# Fitting a nanobody to a colicin E3/pyocin S6 family cytotoxin

How does a binder cover a surface where greasy side chains sit among charged ones? Burying nonpolar groups is favorable, but burying a charge without a partner is costly. This site, on a colicin E3/pyocin S6 family cytotoxin from Bacillota, presents both across its helices, strands and loops.

Target sequence, possibly a single domain: MRIFNVQKQESVVWKSFDSVRGTDRKSAGFGRDKRYYEWDHTHNDIEVYDNKGRHLGSMNPETGEMYKSKVEGRKIDI

Starting nanobody (VHH), 122 residues: QVQLVESGGGLVQAGASLRLSCAASGSLSGIRILVMGWYRQAPGKQRELVAAIAVKDDYTNYADSVKGRFTISRDRAKNMVYLQMNSLKPEDTAVYYCNFLYRRGSDIKHSWGQGTQVTVSS

In silico complex, binder last:
Amino acid sequence: MRIFNVQKQESVVWKSFDSVRGTDRKSAGFGRDKRYYEWDHTHNDIEVYDNKGRHLGSMNPETGEMYKSKVEGRKIDI
Amino acid sequence: QVQLVESGGGLVQAGASLRLSCAASGSLSGIRILVMGWYRQAPGKQRELVAAIAVKDDYTNYADSVKGRFTISRDRAKNMVYLQMNSLKPEDTAVYYCNFLYRRGSDIKHSWGQGTQVTVSS
């Protein structure tokens, strides 16, 4: 179910992050502060992961605010 | 802590133009500004996004109600953002707030200005 109506290519927040080469993923920051971002087409929001790929929650793509808490055990491969 | 100060508001007749400016001050050490934007709030209404610009590539987005009339821009060197408001209508009457979305370490935060009143009379 879509929560936000903004499209991925219209999100200034999404566009503000750095591309990760060879993927649809974005990133920001360095070292232990590095964060990874993936667009969630189901909710039209941004999933946020820490530097080790552990899920931290979901971000509003219009404002950049975290609005959903993490899902325990959800990870991505870094 | 990023401090923002808006200027350029005022009382104008319908059809007129105004240009809002927003300057960042205070410590910018250790931060990366991600998005600069303008929001507005009319009495009895929720604050709404008017326009935003992504600092990385200057991609802009506008509320449908202002497209073609308002233009957001920025000064890359001075961390300033502007809103050119043309063909103003009474429905544009609101307090306009500058907002910066920025990263400090791993945290993404907003900083808000105090607001500048724009009043458009018919």

Numbering runs sequentially along each chain, with no antibody scheme. All structures and outcomes here are computed predictions, plausible but untested by experiment. Each candidate adds mutations to the running best and is compared with it.

## The binding loops and the target's helices

Problem: What does N61R+S106E, which puts charges into the nanobody's CDR2 and CDR3 loops, do?

Solution: It ranks about the same. N61 only grazes the target, whereas arginine packs against the target's V6 and E10. Glutamate at 106 turns a hydrogen bond with the target's R35 into a salt bridge but lies near its negative D33, so attraction and repulsion may cancel.

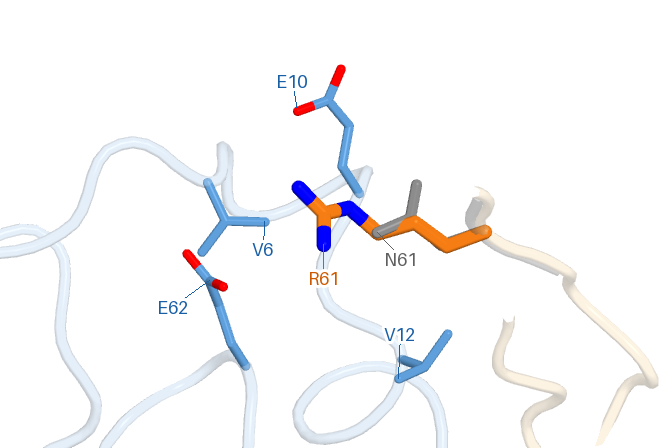
N61R near the target's V6, E10 and V12, with the old side chain gray, the new one orange and target residues blue. Dashes in these pictures mark polar contacts in a single prediction; the text counts only contacts that most of the models share.

Problem: How does V35F+L101F, adding aromatic rings to CDR1 and CDR3, fare?

Solution: It is predicted to bind more weakly. Position 35 spreads from the target's V12 onto V13, S16 and T63, while 101 trades V13 for F17 and M59. CDR3 loses its contacts with the target's G29 and R35, suggesting that the bulk displaces the loop.

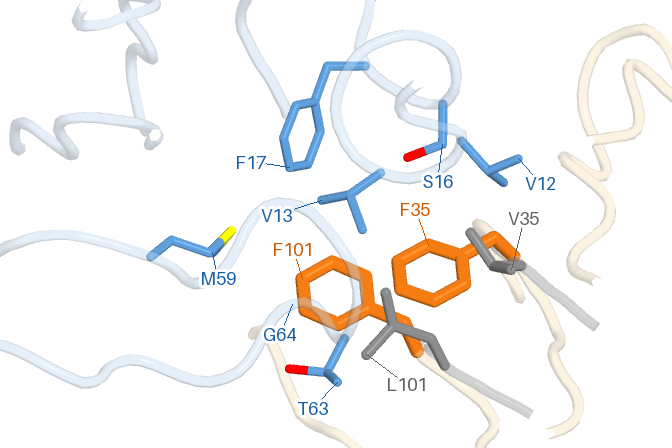
V35F+L101F among the target's V12, V13, F17 and M59.

Problem: What follows from Y59F+S106P, which removes hydroxyls from CDR2 and CDR3?

Solution: A predicted gain makes this the running best. F59 gives up a hydrogen bond to the target's Q9 backbone but still covers E10, V12 and K15. P106 loses the bond to R35 and stays against D33, while the nanobody's I108 gains the target's Y37. Proline may steady the loop, though neither mutation is tested alone.

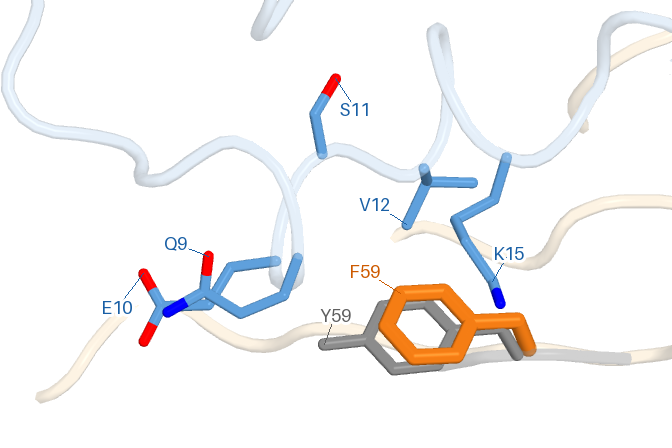
Y59F beside the target's Q9, E10, V12 and K15.

Problem: Does K109L, in CDR3, make a difference?

Solution: Predicted binding is essentially unchanged. Neither side chain touches the target steadily, which probably explains the tolerance, although neighboring I108 slips off the target's F17 and Y37.

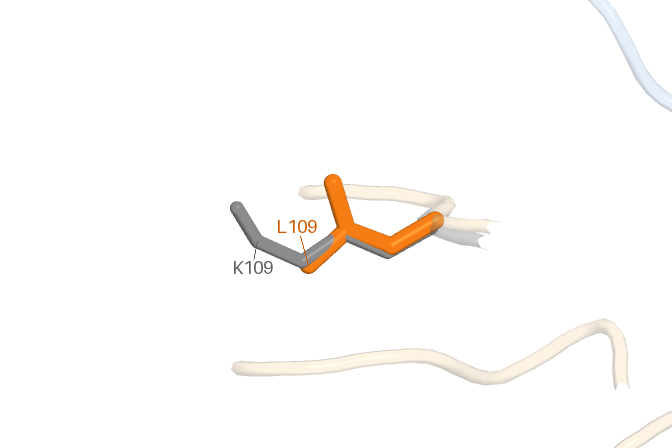
K109L, with no target residue near enough to draw.

Problem: What about L34M+V35I+N61H, spanning CDR1 and CDR2?

Solution: The trio ranks worse. M34 settles on the target's S16 and F17, I35 reaches past V12 to V13 and S16, and H61 keeps a hydrogen bond to the E10 backbone. Meanwhile the nanobody's L101 and R103 lose contacts, so tighter packing at the helix may come at CDR3's expense.

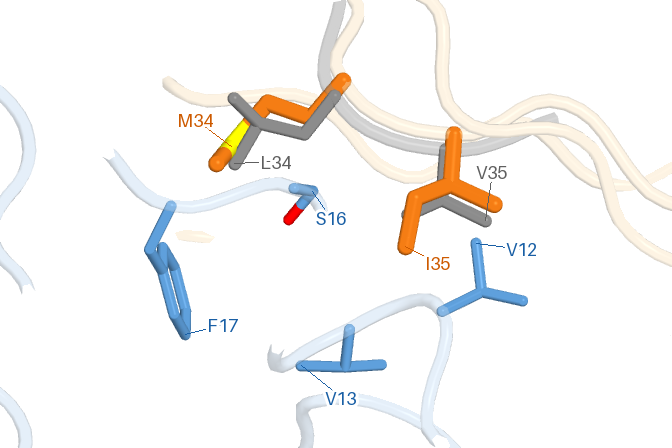
V35I and L34M against the target's V12, V13, S16 and F17.

## CDR3 at the strands, CDR1 at the helix

Problem: How does R103L+P106I, with two branched nonpolar side chains in CDR3, compare?

Solution: Its ranking hardly moves. L103 keeps the target's A28 but releases G29, and I106 adds R35 to its contact with D33. Gains and losses elsewhere leave no clear explanation.

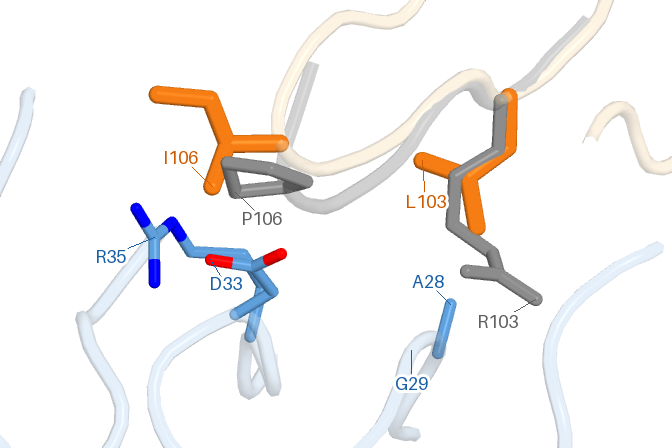
R103L+P106I near the target's A28, G29, D33 and R35.

Problem: What happens when V35A shortens a CDR1 side chain?

Solution: The predicted loss is large. Valine packs against the target's V12, which alanine hardly reaches, and the nanobody's L101 loses the target's G64. Removing two methyl groups probably leaves a gap in the nonpolar center.

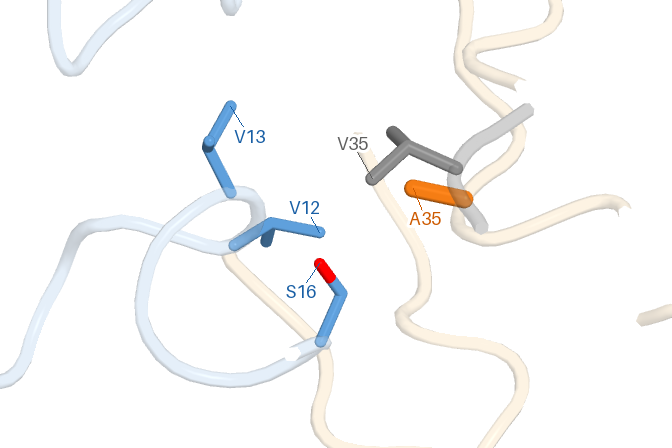
V35A facing the target's V12, V13 and S16.

Problem: And R103L by itself?

Solution: It is expected to enhance affinity and becomes the running best. Arginine lies against the target's A28 and G29 without a salt bridge; leucine touches only A28. The contacts alone don't explain the gain, but shedding an unpaired charge beside a nonpolar surface could. The earlier tie hints that P106I offsets this benefit.

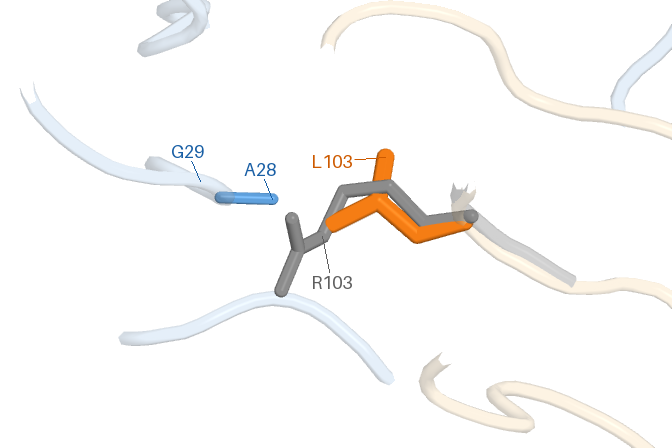
R103L beside the target's A28 and G29.

Problem: How does V35A fare with L103 in place?

Solution: It is predicted to diminish binding here too. Alanine again falls short of the target's V12, and the nanobody's L101 again leaves G64, supporting the idea that valine fills a needed space.

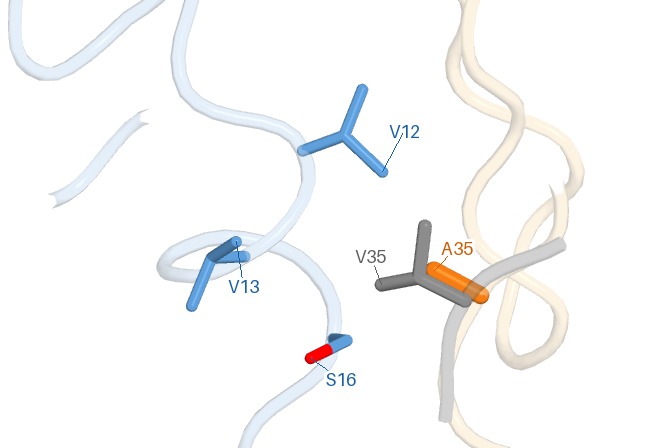
V35A near the target's V12, V13 and S16.

## CDR2 along the helix, and the flanks of CDR3

Problem: What does K56L+F59L+L103I, across CDR2 and CDR3, do?

Solution: It ranks far worse. Position 56 moves from brushing the target's K15 through D18 to packing on S16. L59 no longer covers E10, I103 scarcely reaches A28, and the nanobody's N61 loses its backbone hydrogen bond. Several small losses may add up.

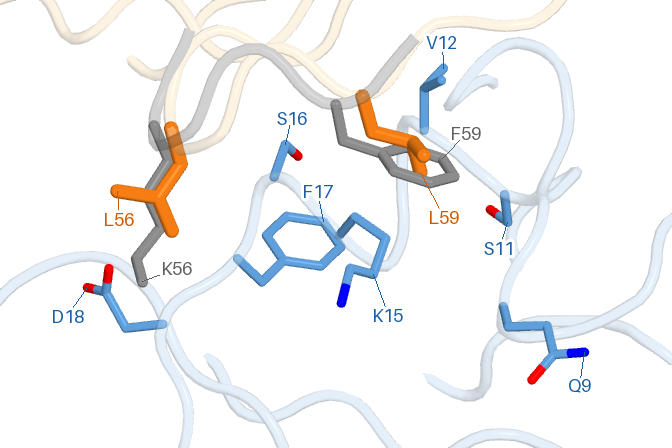
F59L and K56L along the target's V12, K15, S16 and D18.

Problem: What comes of D57N+I108V+H110N, in the same two loops?

Solution: This candidate is predicted to bind more tightly and takes over as the running best. D57 has no steady contact, but N57 hydrogen-bonds to the target's K15 backbone, and the nanobody's K56 forms a salt bridge with the target's D18. Removing the adjacent negative charge may free that lysine. V108 shifts from the target's F17 and Y37 to M59, while N110 leaves E65 but keeps the hydrogen bond to the T63 backbone. No single mutation can take the credit.

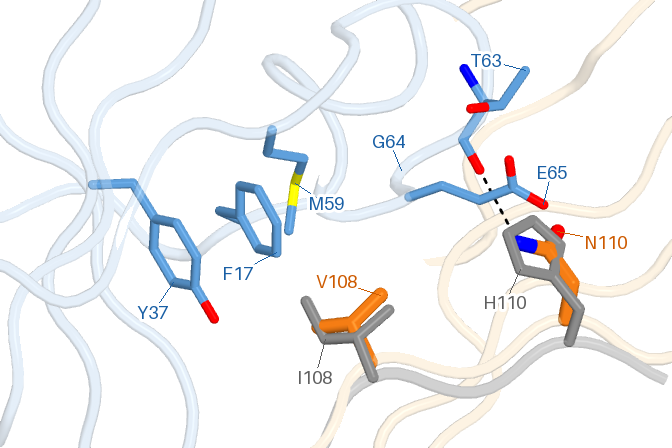
I108V and H110N near the target's F17, Y37, M59 and T63.

Problem: What is the effect of K56Y in CDR2?

Solution: It is expected to reduce affinity. Lysine pairs with the target's D18, whereas tyrosine merely brushes S16. The lost salt bridge is the likely cause.

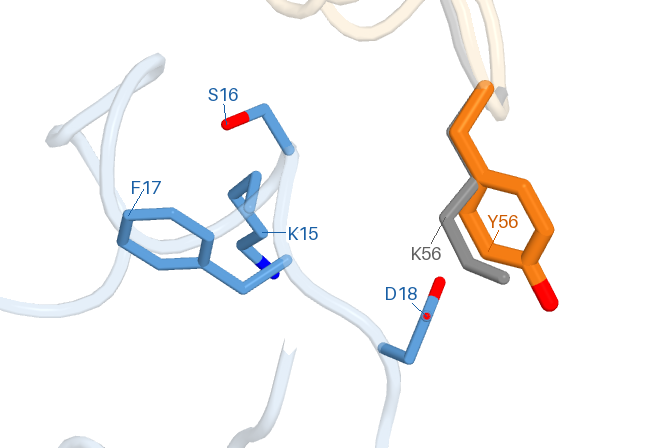
K56Y beside the target's S16, F17 and D18.

Problem: How about F59K+L103P+G105P, with a lysine in CDR2 and prolines in CDR3?

Solution: It ranks far worse, and the model finds no reliable placement for it, so its contacts are unknown. The mutations remove the ring covering the target's V12 and the leucine on A28, and the prolines may distort CDR3.

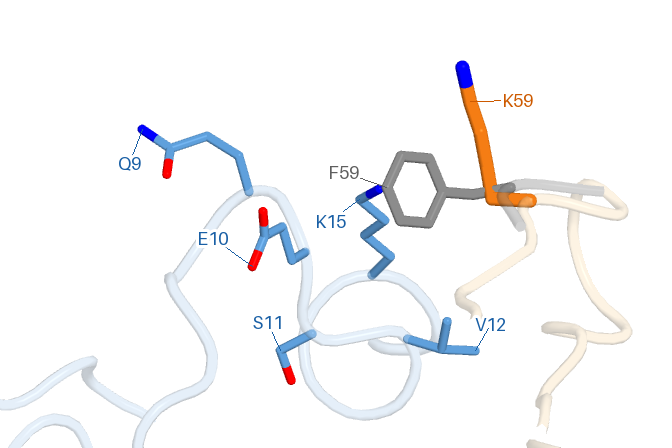
F59K with the target's E10, V12 and K15.

Problem: Where does V35I+N61T+P106E, touching all three loops, land?

Solution: The result is a predicted loss. I35 extends onto the target's V13 and S16 as the nanobody's L101 loses V13, suggesting that they compete for space. T61 touches V12 but forfeits the hydrogen bond to the E10 backbone. E106 again pairs with R35 while sitting near D33's like charge.

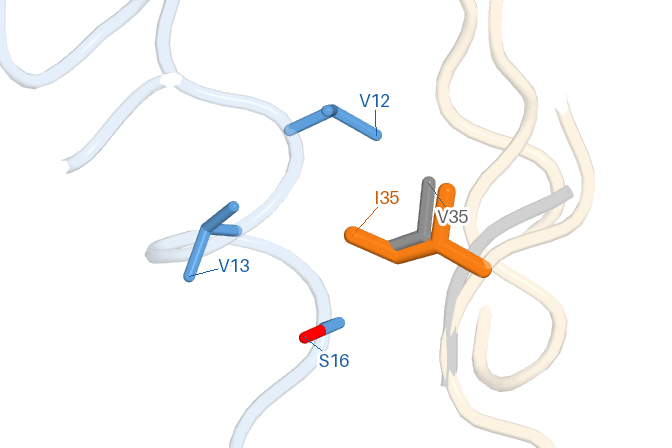
V35I against the target's V12, V13 and S16.

Problem: What does F59L do alone in CDR2?

Solution: Weaker binding is predicted. Phenylalanine spans the target's E10, V12 and K15, but leucine retains only K15, and the nanobody's N61 also loses E10. The broad, flat ring probably helps seat this whole stretch.

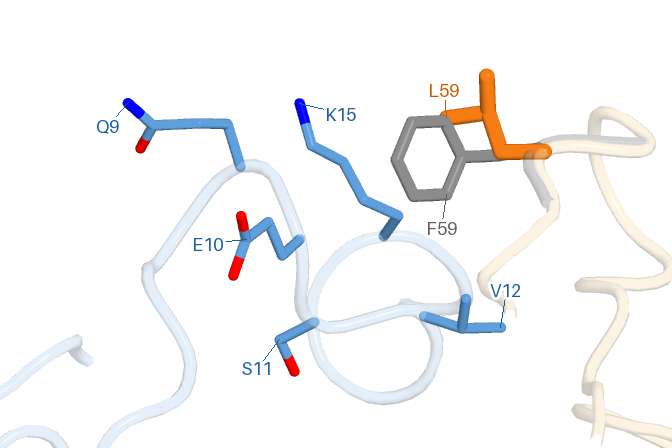
F59L near the target's E10, V12 and K15.

Problem: How does K56Y+F59W+L103I, with large aromatics in CDR2, compare?

Solution: It brings a large predicted loss. W59 adds the target's Q9 to the ring's contacts, but Y56 gives up the D18 salt bridge, I103 hardly meets A28, and the nanobody's N57 loses its hydrogen bond. K56Y ranks worse even alone, so tryptophan's share is uncertain.

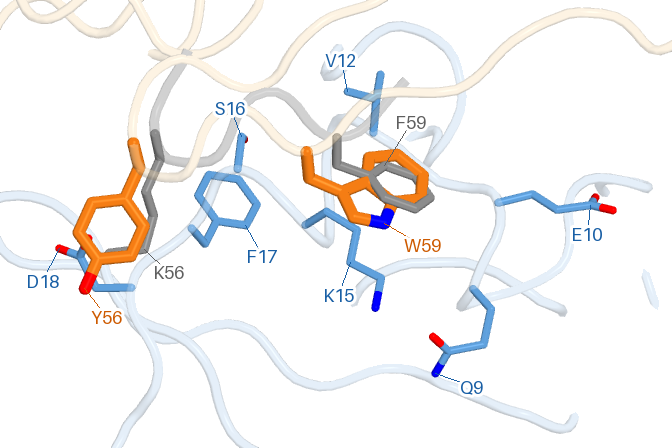
F59W and K56Y along the target's Q9, V12, K15 and D18.

## The interface as a whole

The overall best carries D57N+Y59F+R103L+S106P+I108V+H110N. It ranks far better than the start, and its interface is modelled with confidence.

Final sequence: QVQLVESGGGLVQAGASLRLSCAASGSLSGIRILVMGWYRQAPGKQRELVAAIAVKNDFTNYADSVKGRFTISRDRAKNMVYLQMNSLKPEDTAVYYCNFLYLRGPDVKNSWGQGTQVTVSS

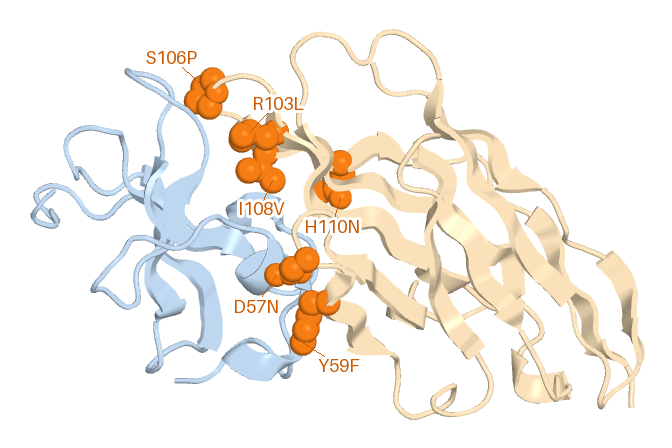
The final complex, with the target pale blue, the nanobody pale orange and side chains that differ from the start as orange spheres.

The predictions favor a closely fitted nonpolar center. The target's V12 is covered by the nanobody's V35, A52 and F59, with L101 alongside on the target's V13 and G64. Valine looks best sized at 35: alanine ranks worse, as does every combination containing isoleucine or phenylalanine there. At 59, phenylalanine is preferred to leucine.

Around that center, they favor polar groups with partners. The nanobody's K56 and R32 pair with the target's D18, while N57, N61 and N110 hydrogen-bond to the target's backbone at K15, E10 and T63. Toward the strands, the preferred CDR3 side chains are nonpolar: L103 on the target's A28, P106 on D33 and R35, and V108 on M59, although only leucine's benefit is isolated.

They argue against hollowing or crowding the center, removing the charge at 56 and leaving an unpaired arginine at 103. Extra contacts appear to be worth little when they disturb the ones already in place.